A helical minibinder against the acetylase RimI

The surface this binder covers on ribosomal protein S18 acetylase RimI, from Anaeromicropila populeti, runs from a short helix with exposed hydrophobic side chains, across several strands, to neighbouring loops. The binder has 69 residues and two helices, the first lying along this surface. Every structure and every effect on binding described here is a computational prediction, and none has been measured.

Target: MIIDIRQAEEKDCDSVLRIAGEVQEYHRQYRPETFARVQPYSKEFYKLMLSEENTYVFVARDELDQVHGYSIVTVNNYTNLIMLKKRHILMVDDFCVETAYKRQGIGKKLFRFIIDFSKEQKADAIELNVWHFNKEAIAFYQKMGMKEKSHEFELFLAKDEEGEKEK

Starting binder: MEGLTPAEKEKLRKELEGKVAFNEWKLAKYQKDLAKIEFAGGSPEALLEMMRETNDKRMDAIEQLKELN

Here is the predicted structure of the unmutated complex.
């Protein structure tokens, strides 16, 4: 399969939204208390992303022009936002490969494209967040040279005293 | 808003709902950045300005949605 990575266009909307829906459902299955059963993006939201300054949507298309992966990337210029040390961060907000097309090198091509784009933007670092249960994604990012930056912890508080059952 | 067909009203409603969702998405990201700045002891003034502007856009879209109903 030959994969071409490029900036998304309006015509890619349905495919991006479909793949985003797969990822939303994946997260919901692991954390139903956190993720609702919804489409995460609307067509109108997608159009706003395409026109937003410093926001970039990339798609991975095959030779039949079918989209099998996408990423949403935001270029953060902390020189305007953070006082102590100027940093230029490229945030990967979404990084998604269509489930049926995983393990065909699409993710690697998409991530390498993002690295090249980040260098063109003169970014100091690429950052992203990943849920701890997504072991495959964590292993992939580490293989691509990323290192853990921070951890987020949570403690669920028991509700046995409030309703005789937690839930 | 006067003179809009039901189809035109529905299209505008979806557009405004998209604006609300998009600006809420931006605010969520700014909230994380704010926490980083405050933790590092920085001055968040520029970020707070951006958050205010983003919230103004969100609220404007919300008000227009109320006017459609």
């Amino acid at each position: 399969m030959i994969i071409d990575i490029r900036q998304a266009e309006e015509k890619d909307c349905d495919s991006v939204l479909r793949i985003a829906g797969e990822v939303q459902e994946y997260h919901r299955q692991y954390r139903p208390e956190t993720f609702a059963r919804v489409q995460p993006y609307s067509k109108e939201f997608y159009k706003l992303m395409l026109s937003e300054e410093n926001t970039y949507v990339f798609v991975a298309r095959d030779e039949l022009d079918q989209v099998h992966g996408y990423s949403i990337v935001t270029v953060n210029n902390y020189t305007n936002l953070i006082m102590l040390k100027k940093r230029h961060i490229l945030m990967v907000d979404d990084f998604c490969v269509e489930t049926a097309y995983k393990r065909q090198g699409i993710g690697k091509k998409l991530f390498r494209f993002i690295i090249d784009f980040s260098k063109e933007q003169k970014a100091d670092a690429i950052e992203l967040n990943v849920w701890h249960f997504n072991k495959e994604a964590i292993a992939f990012y580490q293989k691509m040279g990323m290192k853990e930056k921070s951890h987020e912890f949570e403690l669920f508080l028991a509700k046995d005293e409030e309703g005789e059952k937690e839930k | 808003m006067e003179g809009l067909t039901p189809a035109e009203k529905e299209k505008l409603r979806k557009e405004l709902e998209g604006k609300v969702a998009f600006n809420e998405w931006k605010l969520a990201k700014y909230q994380k950045d704010l926490a980083k700045i405050e933790f590092a002891g920085g001055s968040p003034e520029a970020l707070l300005e951006m958050m205010r502007e983003t919230n103004d856009k969100r609220m404007d879209a919300i008000e227009q949605l109320k006017e459609l109903n």

The target's helix presents Glu44, Phe45, Leu48 and Met49, with Glu52 just beyond. Its strands supply Ile72, Thr74, Tyr78 and Asp93, and its loops Leu81 and Lys149. Each design makes replacements in the binder and is compared with the current lead, initially the starting sequence.

1. Glycine 18, in the first helix, is changed to histidine. The glycine lightly brushes target Ser42, Glu44, Phe45 and Leu48. The replacement is predicted to be severely damaging, and no reliable bound arrangement emerges. The two helices probably approach too closely here to admit an imidazole ring.

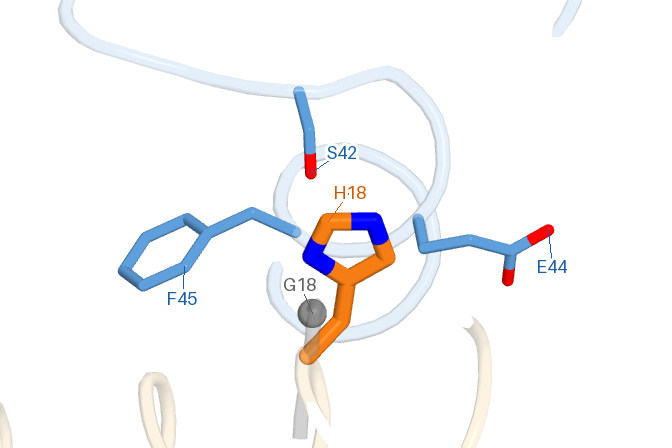
Glycine 18 to histidine beside target Ser42, Glu44 and Phe45, with the old side chain gray, the new one orange and target residues blue. Dashes in these pictures mark polar contacts in a single prediction; some don't hold up in repeat predictions, and the text doesn't count them.

2. Lysine 36, whose positive charge lies near that of target Lys149, becomes glutamate. The change is predicted to be tolerated, without benefit, and is not retained. Glu36 only grazes Lys149, so the like-charge pairing is gone but no salt bridge takes its place.

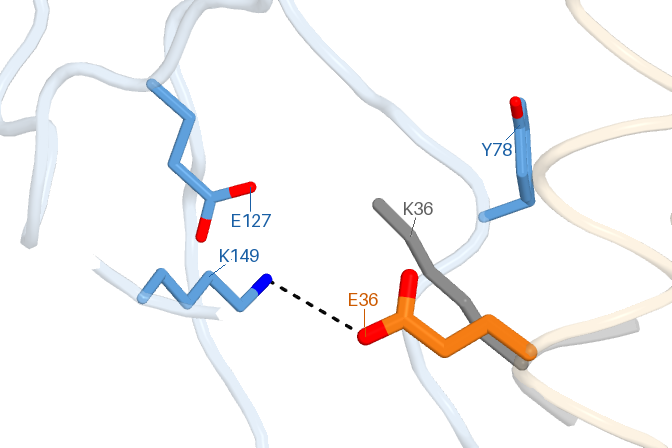
Lysine 36 to glutamate, with target Tyr78, Glu127 and Lys149.

3. In the second helix, alanine 46, in faint contact with target Leu81, is replaced by glutamate. Predicted binding is essentially unchanged, and the lead stands. Glu46 just reaches target Asn80, apparently trading one marginal contact for another.

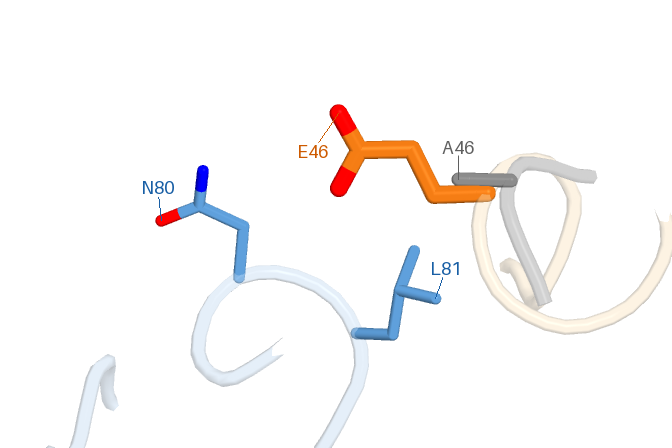
Alanine 46 to glutamate near target Asn80 and Leu81.

4. This design changes methionine 50, a second-helix residue with no consistent target contact, to aspartate. It performs about as well as the lead in silico and is set aside. Asp50 rests against target Tyr78 and hydrogen bonds to it, while binder Asp33 loses its own hydrogen bond to that tyrosine. The gain and loss may cancel.

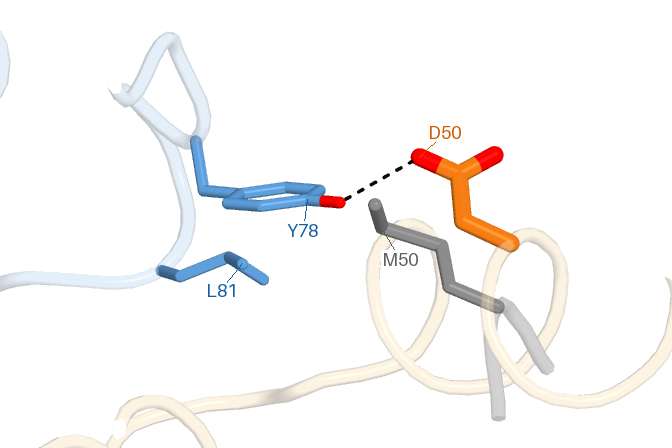
Methionine 50 to aspartate, with target Tyr78 and Leu81.

5. The replacements are glutamate 15 to lysine, phenylalanine 22 to methionine, lysine 29 to arginine and leucine 47 to valine. Glu15 grazes target Glu44, and Phe22 lies against Phe45, Leu48, Met49 and Glu52. Lys29 hydrogen bonds to target Thr74 and forms a salt bridge with Asp93; Leu47 has no regular partner. The modelled interface deteriorates. Met22 no longer reaches Glu52, Arg29 keeps Asp93 but loses Thr74, and binder Lys14 leaves Glu44. New packing, including Val47 on target Tyr78, seems not to compensate, though no single replacement can be blamed.

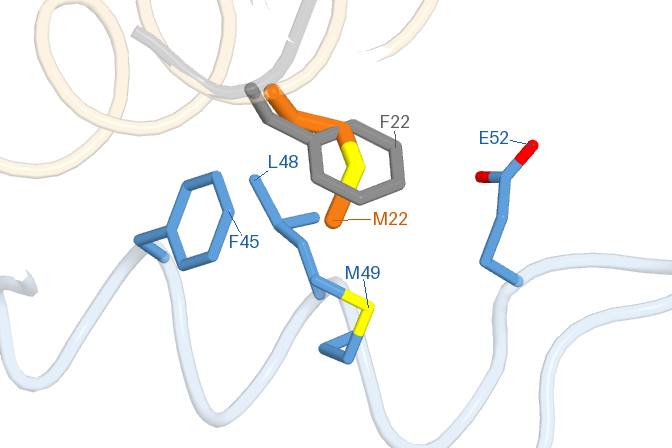
Phenylalanine 22 to methionine among target Phe45, Leu48, Met49 and Glu52.

6. Lysine 29, the partner of target Thr74 and Asp93, is now changed to arginine alone. The effect is predicted to be neutral, so lysine stays. Arg29 preserves both the hydrogen bond and the salt bridge, suggesting that either long, positive side chain can serve, and that arginine alone does not explain design 5.

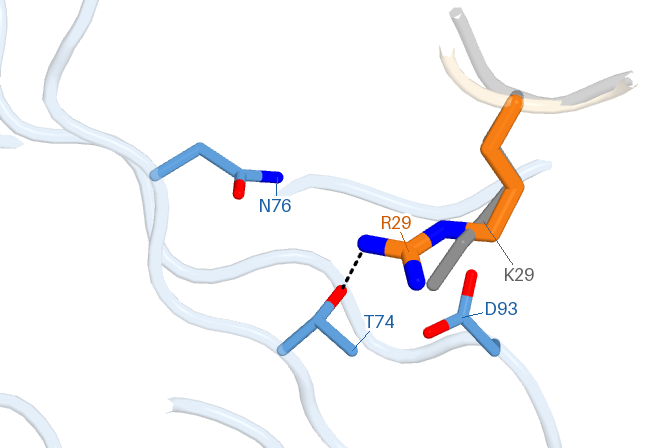
Lysine 29 to arginine, with target Thr74, Asn76 and Asp93.

7. This design combines alanine 21 to threonine, serine 43 to alanine, alanine 46 to phenylalanine and leucine 47 to tyrosine. Ala21 sits against target Phe45, Ser43 in the binder's loop skims Met83, Ala46 skims Leu81, and Leu47 is unengaged. The combination is predicted to impair binding. Phe46 finds target Tyr78, but binder Asp33 loses its hydrogen bond there, Thr21 hardly meets Phe45, and Tyr47 gains no partner. The added bulk may disturb more than it supplies.

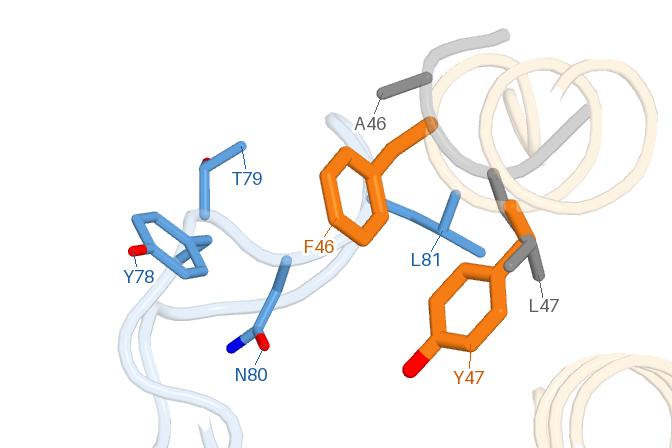
Leucine 47 to tyrosine and alanine 46 to phenylalanine, near target Tyr78, Thr79, Asn80 and Leu81.

8. Glutamate 15 becomes leucine, phenylalanine 22 asparagine, lysine 32 methionine and leucine 47 glutamine. Of the original residues, Phe22 is well seated on the target's helix, Glu15 and Lys32 only brush target Glu44 and Asn129 respectively, and Leu47 makes no lasting contact. The design underperforms badly in silico, with no dependable placement on the target. A small polar amide facing a hydrophobic patch makes Asn22 a plausible cause, but it is not tested alone.

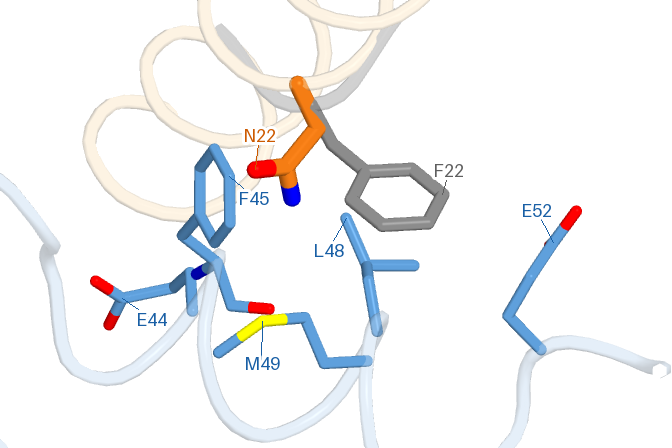
Phenylalanine 22 to asparagine, laid onto the earlier design's pose, with target Glu44, Phe45, Leu48, Met49 and Glu52.

9. Here the replacements are glutamate 15 to arginine, alanine 21 to serine, lysine 26 to arginine and isoleucine 37 to glutamate. Glu15 lies at the fringe of target Glu44, Ala21 packs against Phe45, Lys26 pairs with Glu52, and Ile37 leans on Leu81. Together they are predicted to diminish binding. Arg26 keeps the salt bridge but not the accompanying packing, Ser21 loosens from Phe45, and binder Lys14 again leaves Glu44. Glu37 still meets Leu81, though a carboxylate is probably a poor match for leucine. Any of these could contribute.

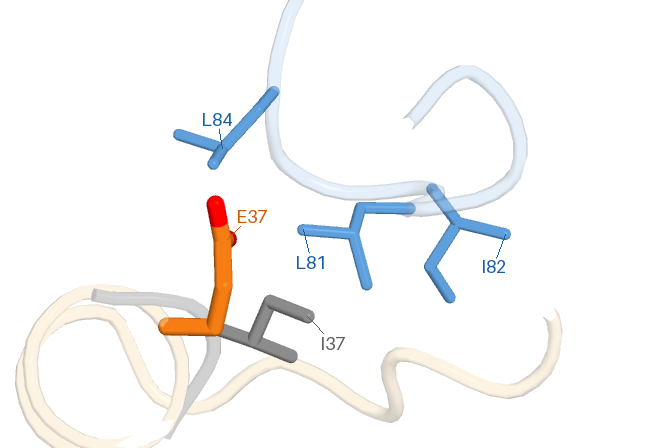
Isoleucine 37 to glutamate beside target Leu81, Ile82 and Leu84.

10. Lysine 36 to glutamate and alanine 46 to glutamate are joined by phenylalanine 39 to glutamine and serine 43 to glutamine. Lys36 sits near target Lys149, Phe39 has no settled contact, and Ser43 and Ala46 graze Met83 and Leu81 respectively. This set is predicted to boost binding and becomes the current lead. Glu36 now forms a salt bridge with Lys149, Gln43 brushes target Asn80 and Ile82, and Gln39 and Glu46 have no steady partners. Exchanging repulsion for attraction is an appealing explanation, but neither glutamate helps alone, so the credit belongs to the set.

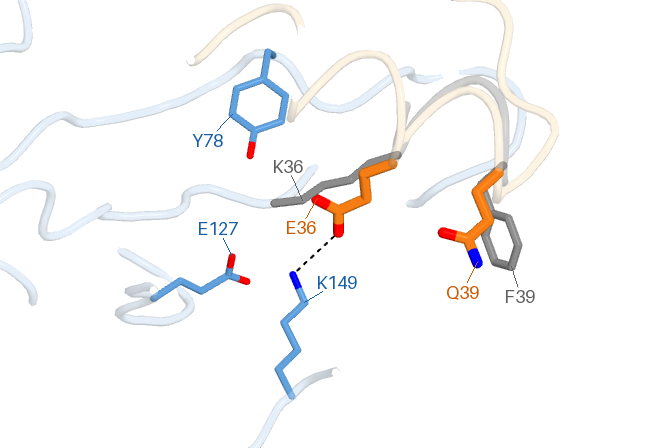
Lysine 36 to glutamate and phenylalanine 39 to glutamine, with target Tyr78, Glu127 and Lys149.

11. The design carries glutamate 15 to leucine, alanine 21 to valine, phenylalanine 22 to tyrosine and aspartate 33 to glutamate. Glu15 skims target Glu44, Ala21 and Phe22 both engage the helix around Phe45, and Asp33 packs against and hydrogen bonds to Tyr78. The modelled interface deteriorates sharply, leaving no trustworthy complex. Enlarging several contact residues at once may overfill a close fit, although no contacts are available to confirm this.

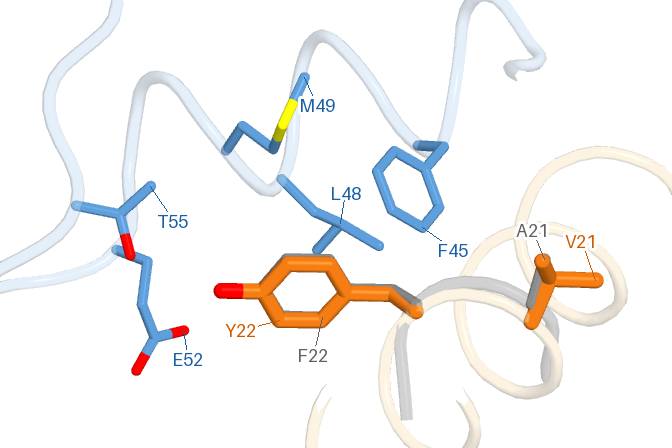
Phenylalanine 22 to tyrosine and alanine 21 to valine, with target Phe45, Leu48, Met49, Glu52 and Thr55.

12. Phenylalanine 22, nestled among target Phe45, Leu48, Met49 and Glu52, is changed to lysine. The replacement is predicted to be damaging and is dropped. Lys22 gains a salt bridge with Glu52 but loses Met49, and binder Ala21 comes away from Phe45. An exposed ion pair, even with some new packing elsewhere, probably cannot repay the loss of an aromatic ring on this hydrophobic patch.

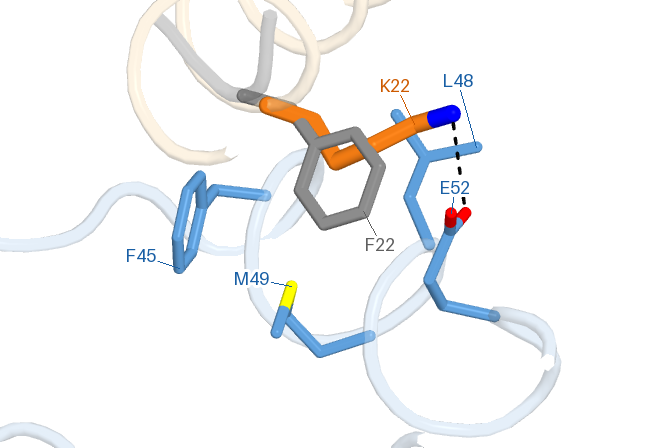
Phenylalanine 22 to lysine against target Phe45, Leu48, Met49 and Glu52.

13. Glycine 18, still in glancing contact with target Ser42, Glu44, Phe45 and Leu48, becomes alanine. The design outperforms the current lead in silico and replaces it. The new methyl group packs against Glu44 and Phe45, and binder Lys19 regains a contact with Leu48 that lapsed in design 10. Alanine likely fills a gap too small for histidine, and it also favors a helix more than glycine does.

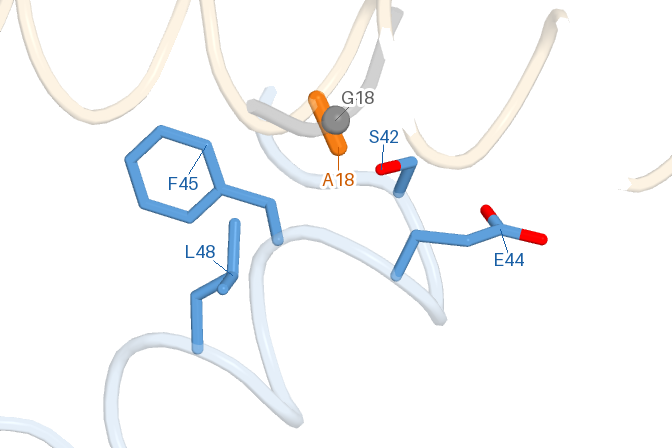
Glycine 18 to alanine, with target Ser42, Glu44, Phe45 and Leu48.

14. Glutamate 67, near the end of the second helix and away from the target, is replaced by glutamine. The change is predicted to be tolerated but brings no gain, and is not kept. Gln67 is equally remote. Binder Lys19 slips off target Leu48, which suggests that this contact matters little.

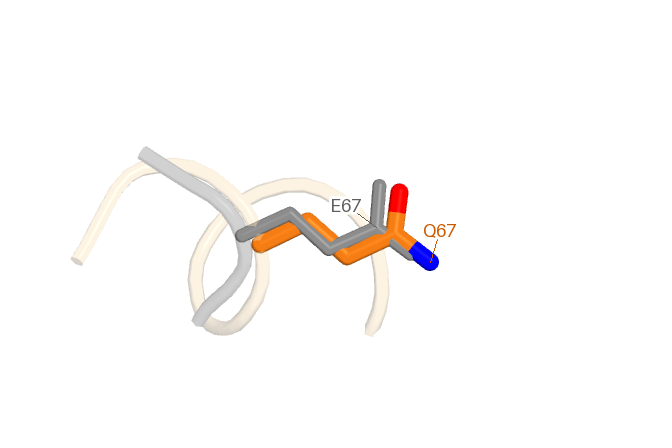
Glutamate 67 to glutamine, with no target residue close enough to be drawn.

15. Lysine 29, which links target Thr74 and Asp93, is changed to glutamine. This is predicted to impair binding. Gln29 hydrogen bonds to Asp93, but the salt bridge and the bond to Thr74 are lost, while binder Glu46 shows a hydrogen bond to target Thr79. Since arginine is tolerated here, positive charge and reach appear to be what the site needs.

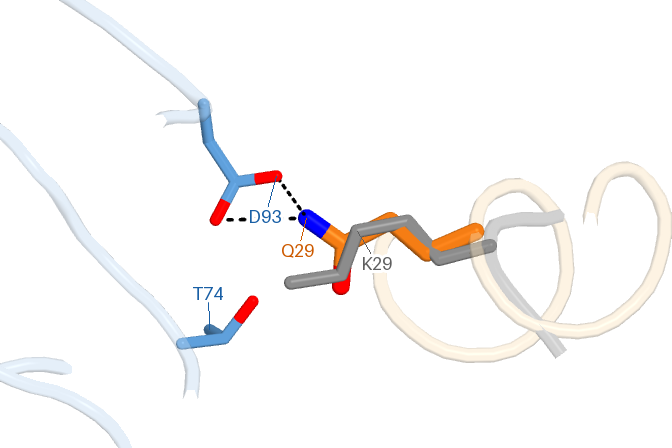
Lysine 29 to glutamine, with target Thr74 and Asp93.

16. Glutamate 15, at the edge of target Glu44, becomes serine. The design is level with the current lead in silico, and glutamate remains. Ser15 makes the same faint contact, so the neighbouring negative charges probably cost little.

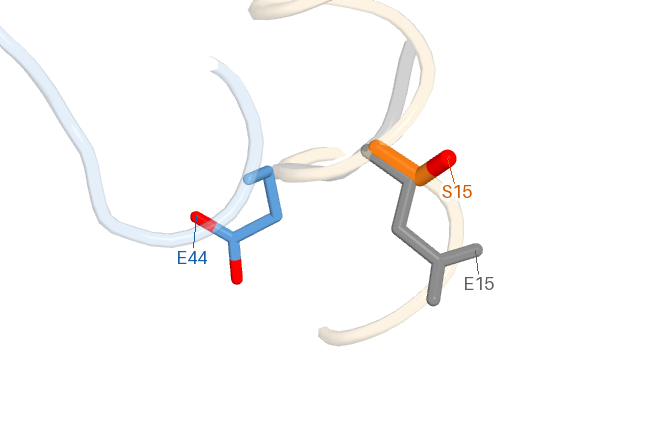
Glutamate 15 to serine near target Glu44.

17. The replacements are glutamate 15 to alanine, alanine 18 to lysine, aspartate 33 to glutamate and leucine 47 to lysine. Glu15 grazes target Glu44, and Ala18 fits against Glu44 and Phe45. In the current lead, Asp33 and Leu47 both pack on target Tyr78, with Asp33 also hydrogen bonding to it and forming a salt bridge with Arg87. The design is predicted to diminish binding greatly and yields no convincing complex. Crowding by Lys18 would echo the histidine result, though the changes around Tyr78 may share the blame.

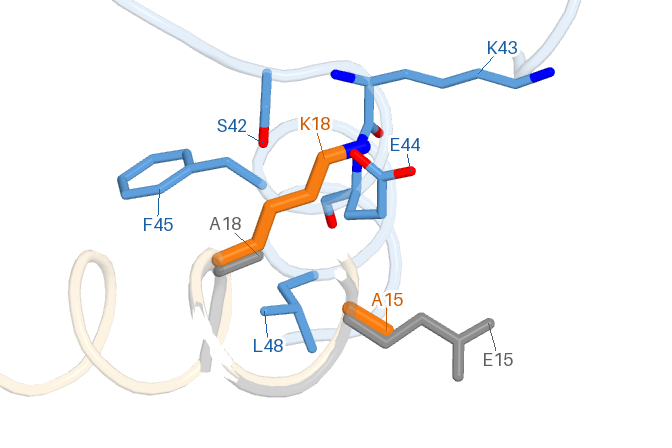
Alanine 18 to lysine and glutamate 15 to alanine, laid onto the earlier design's pose, with target Ser42, Lys43, Glu44, Phe45 and Leu48.

18. This design combines lysine 14 to arginine, glutamate 15 to proline, phenylalanine 22 to leucine and glutamate 46 to isoleucine. Lys14 rests on target Glu44, Glu15 brushes it, Phe22 covers the hydrophobic patch, and Glu46 hydrogen bonds to the backbone of target Thr79. It underperforms by a wide margin in silico. Arg14 keeps its contact, but Leu22 reaches neither Met49 nor Glu52, and Ile46 packs on Thr79 without the hydrogen bond. Proline may also distort the first helix; these effects cannot be separated.

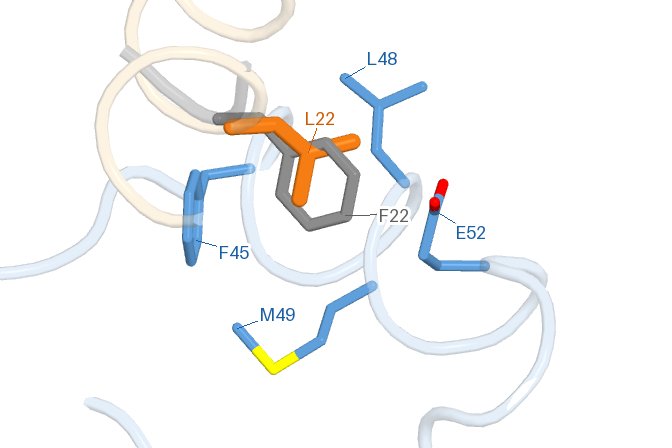
Phenylalanine 22 to leucine, with target Phe45, Leu48, Met49 and Glu52.

Design 13 is the best overall, with a confidently modelled interface and predicted binding far better than that of the start. It carries Ala18 together with Glu36, Gln39, Gln43 and Glu46 from design 10.

Final binder: MEGLTPAEKEKLRKELEAKVAFNEWKLAKYQKDLAEIEQAGGQPEELLEMMRETNDKRMDAIEQLKELN

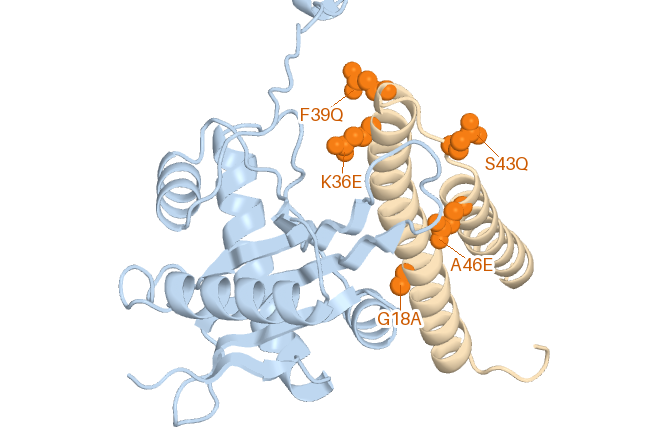
The final complex, with the target pale blue, the binder pale orange and the side chains that differ from the start as orange spheres.

Against the target's helix, the predictions favor a close hydrophobic fit. Binder position 18 does best with alanine and appears to have no room for a large side chain. Phe22 covers target Phe45, Leu48 and Met49, and every design that replaces it fares worse, although only lysine is tried alone. Ala21 is likewise best left in place, on the evidence of combined replacements. Binder Trp25, never varied, spans target Phe45, Ile72 and Asp93.

Beyond this patch, the predictions favor complementary charges. Position 29 needs lysine or arginine for target Asp93 and Thr74, and binder Lys26 pairs with Glu52. Asp33 engages target Tyr78 and Arg87, with binder Leu47 and Met50 also packing on the tyrosine. Glu36 bridges to target Arg87 and Lys149 despite nearby Glu127, though its predicted benefit appears only with its companion replacements. Positions 15 and 67 accept the small or conservative polar changes tried singly. The things to avoid are bulk at 18, loss of the phenylalanine at 22, a neutral residue at 29, and new contacts that merely displace existing ones.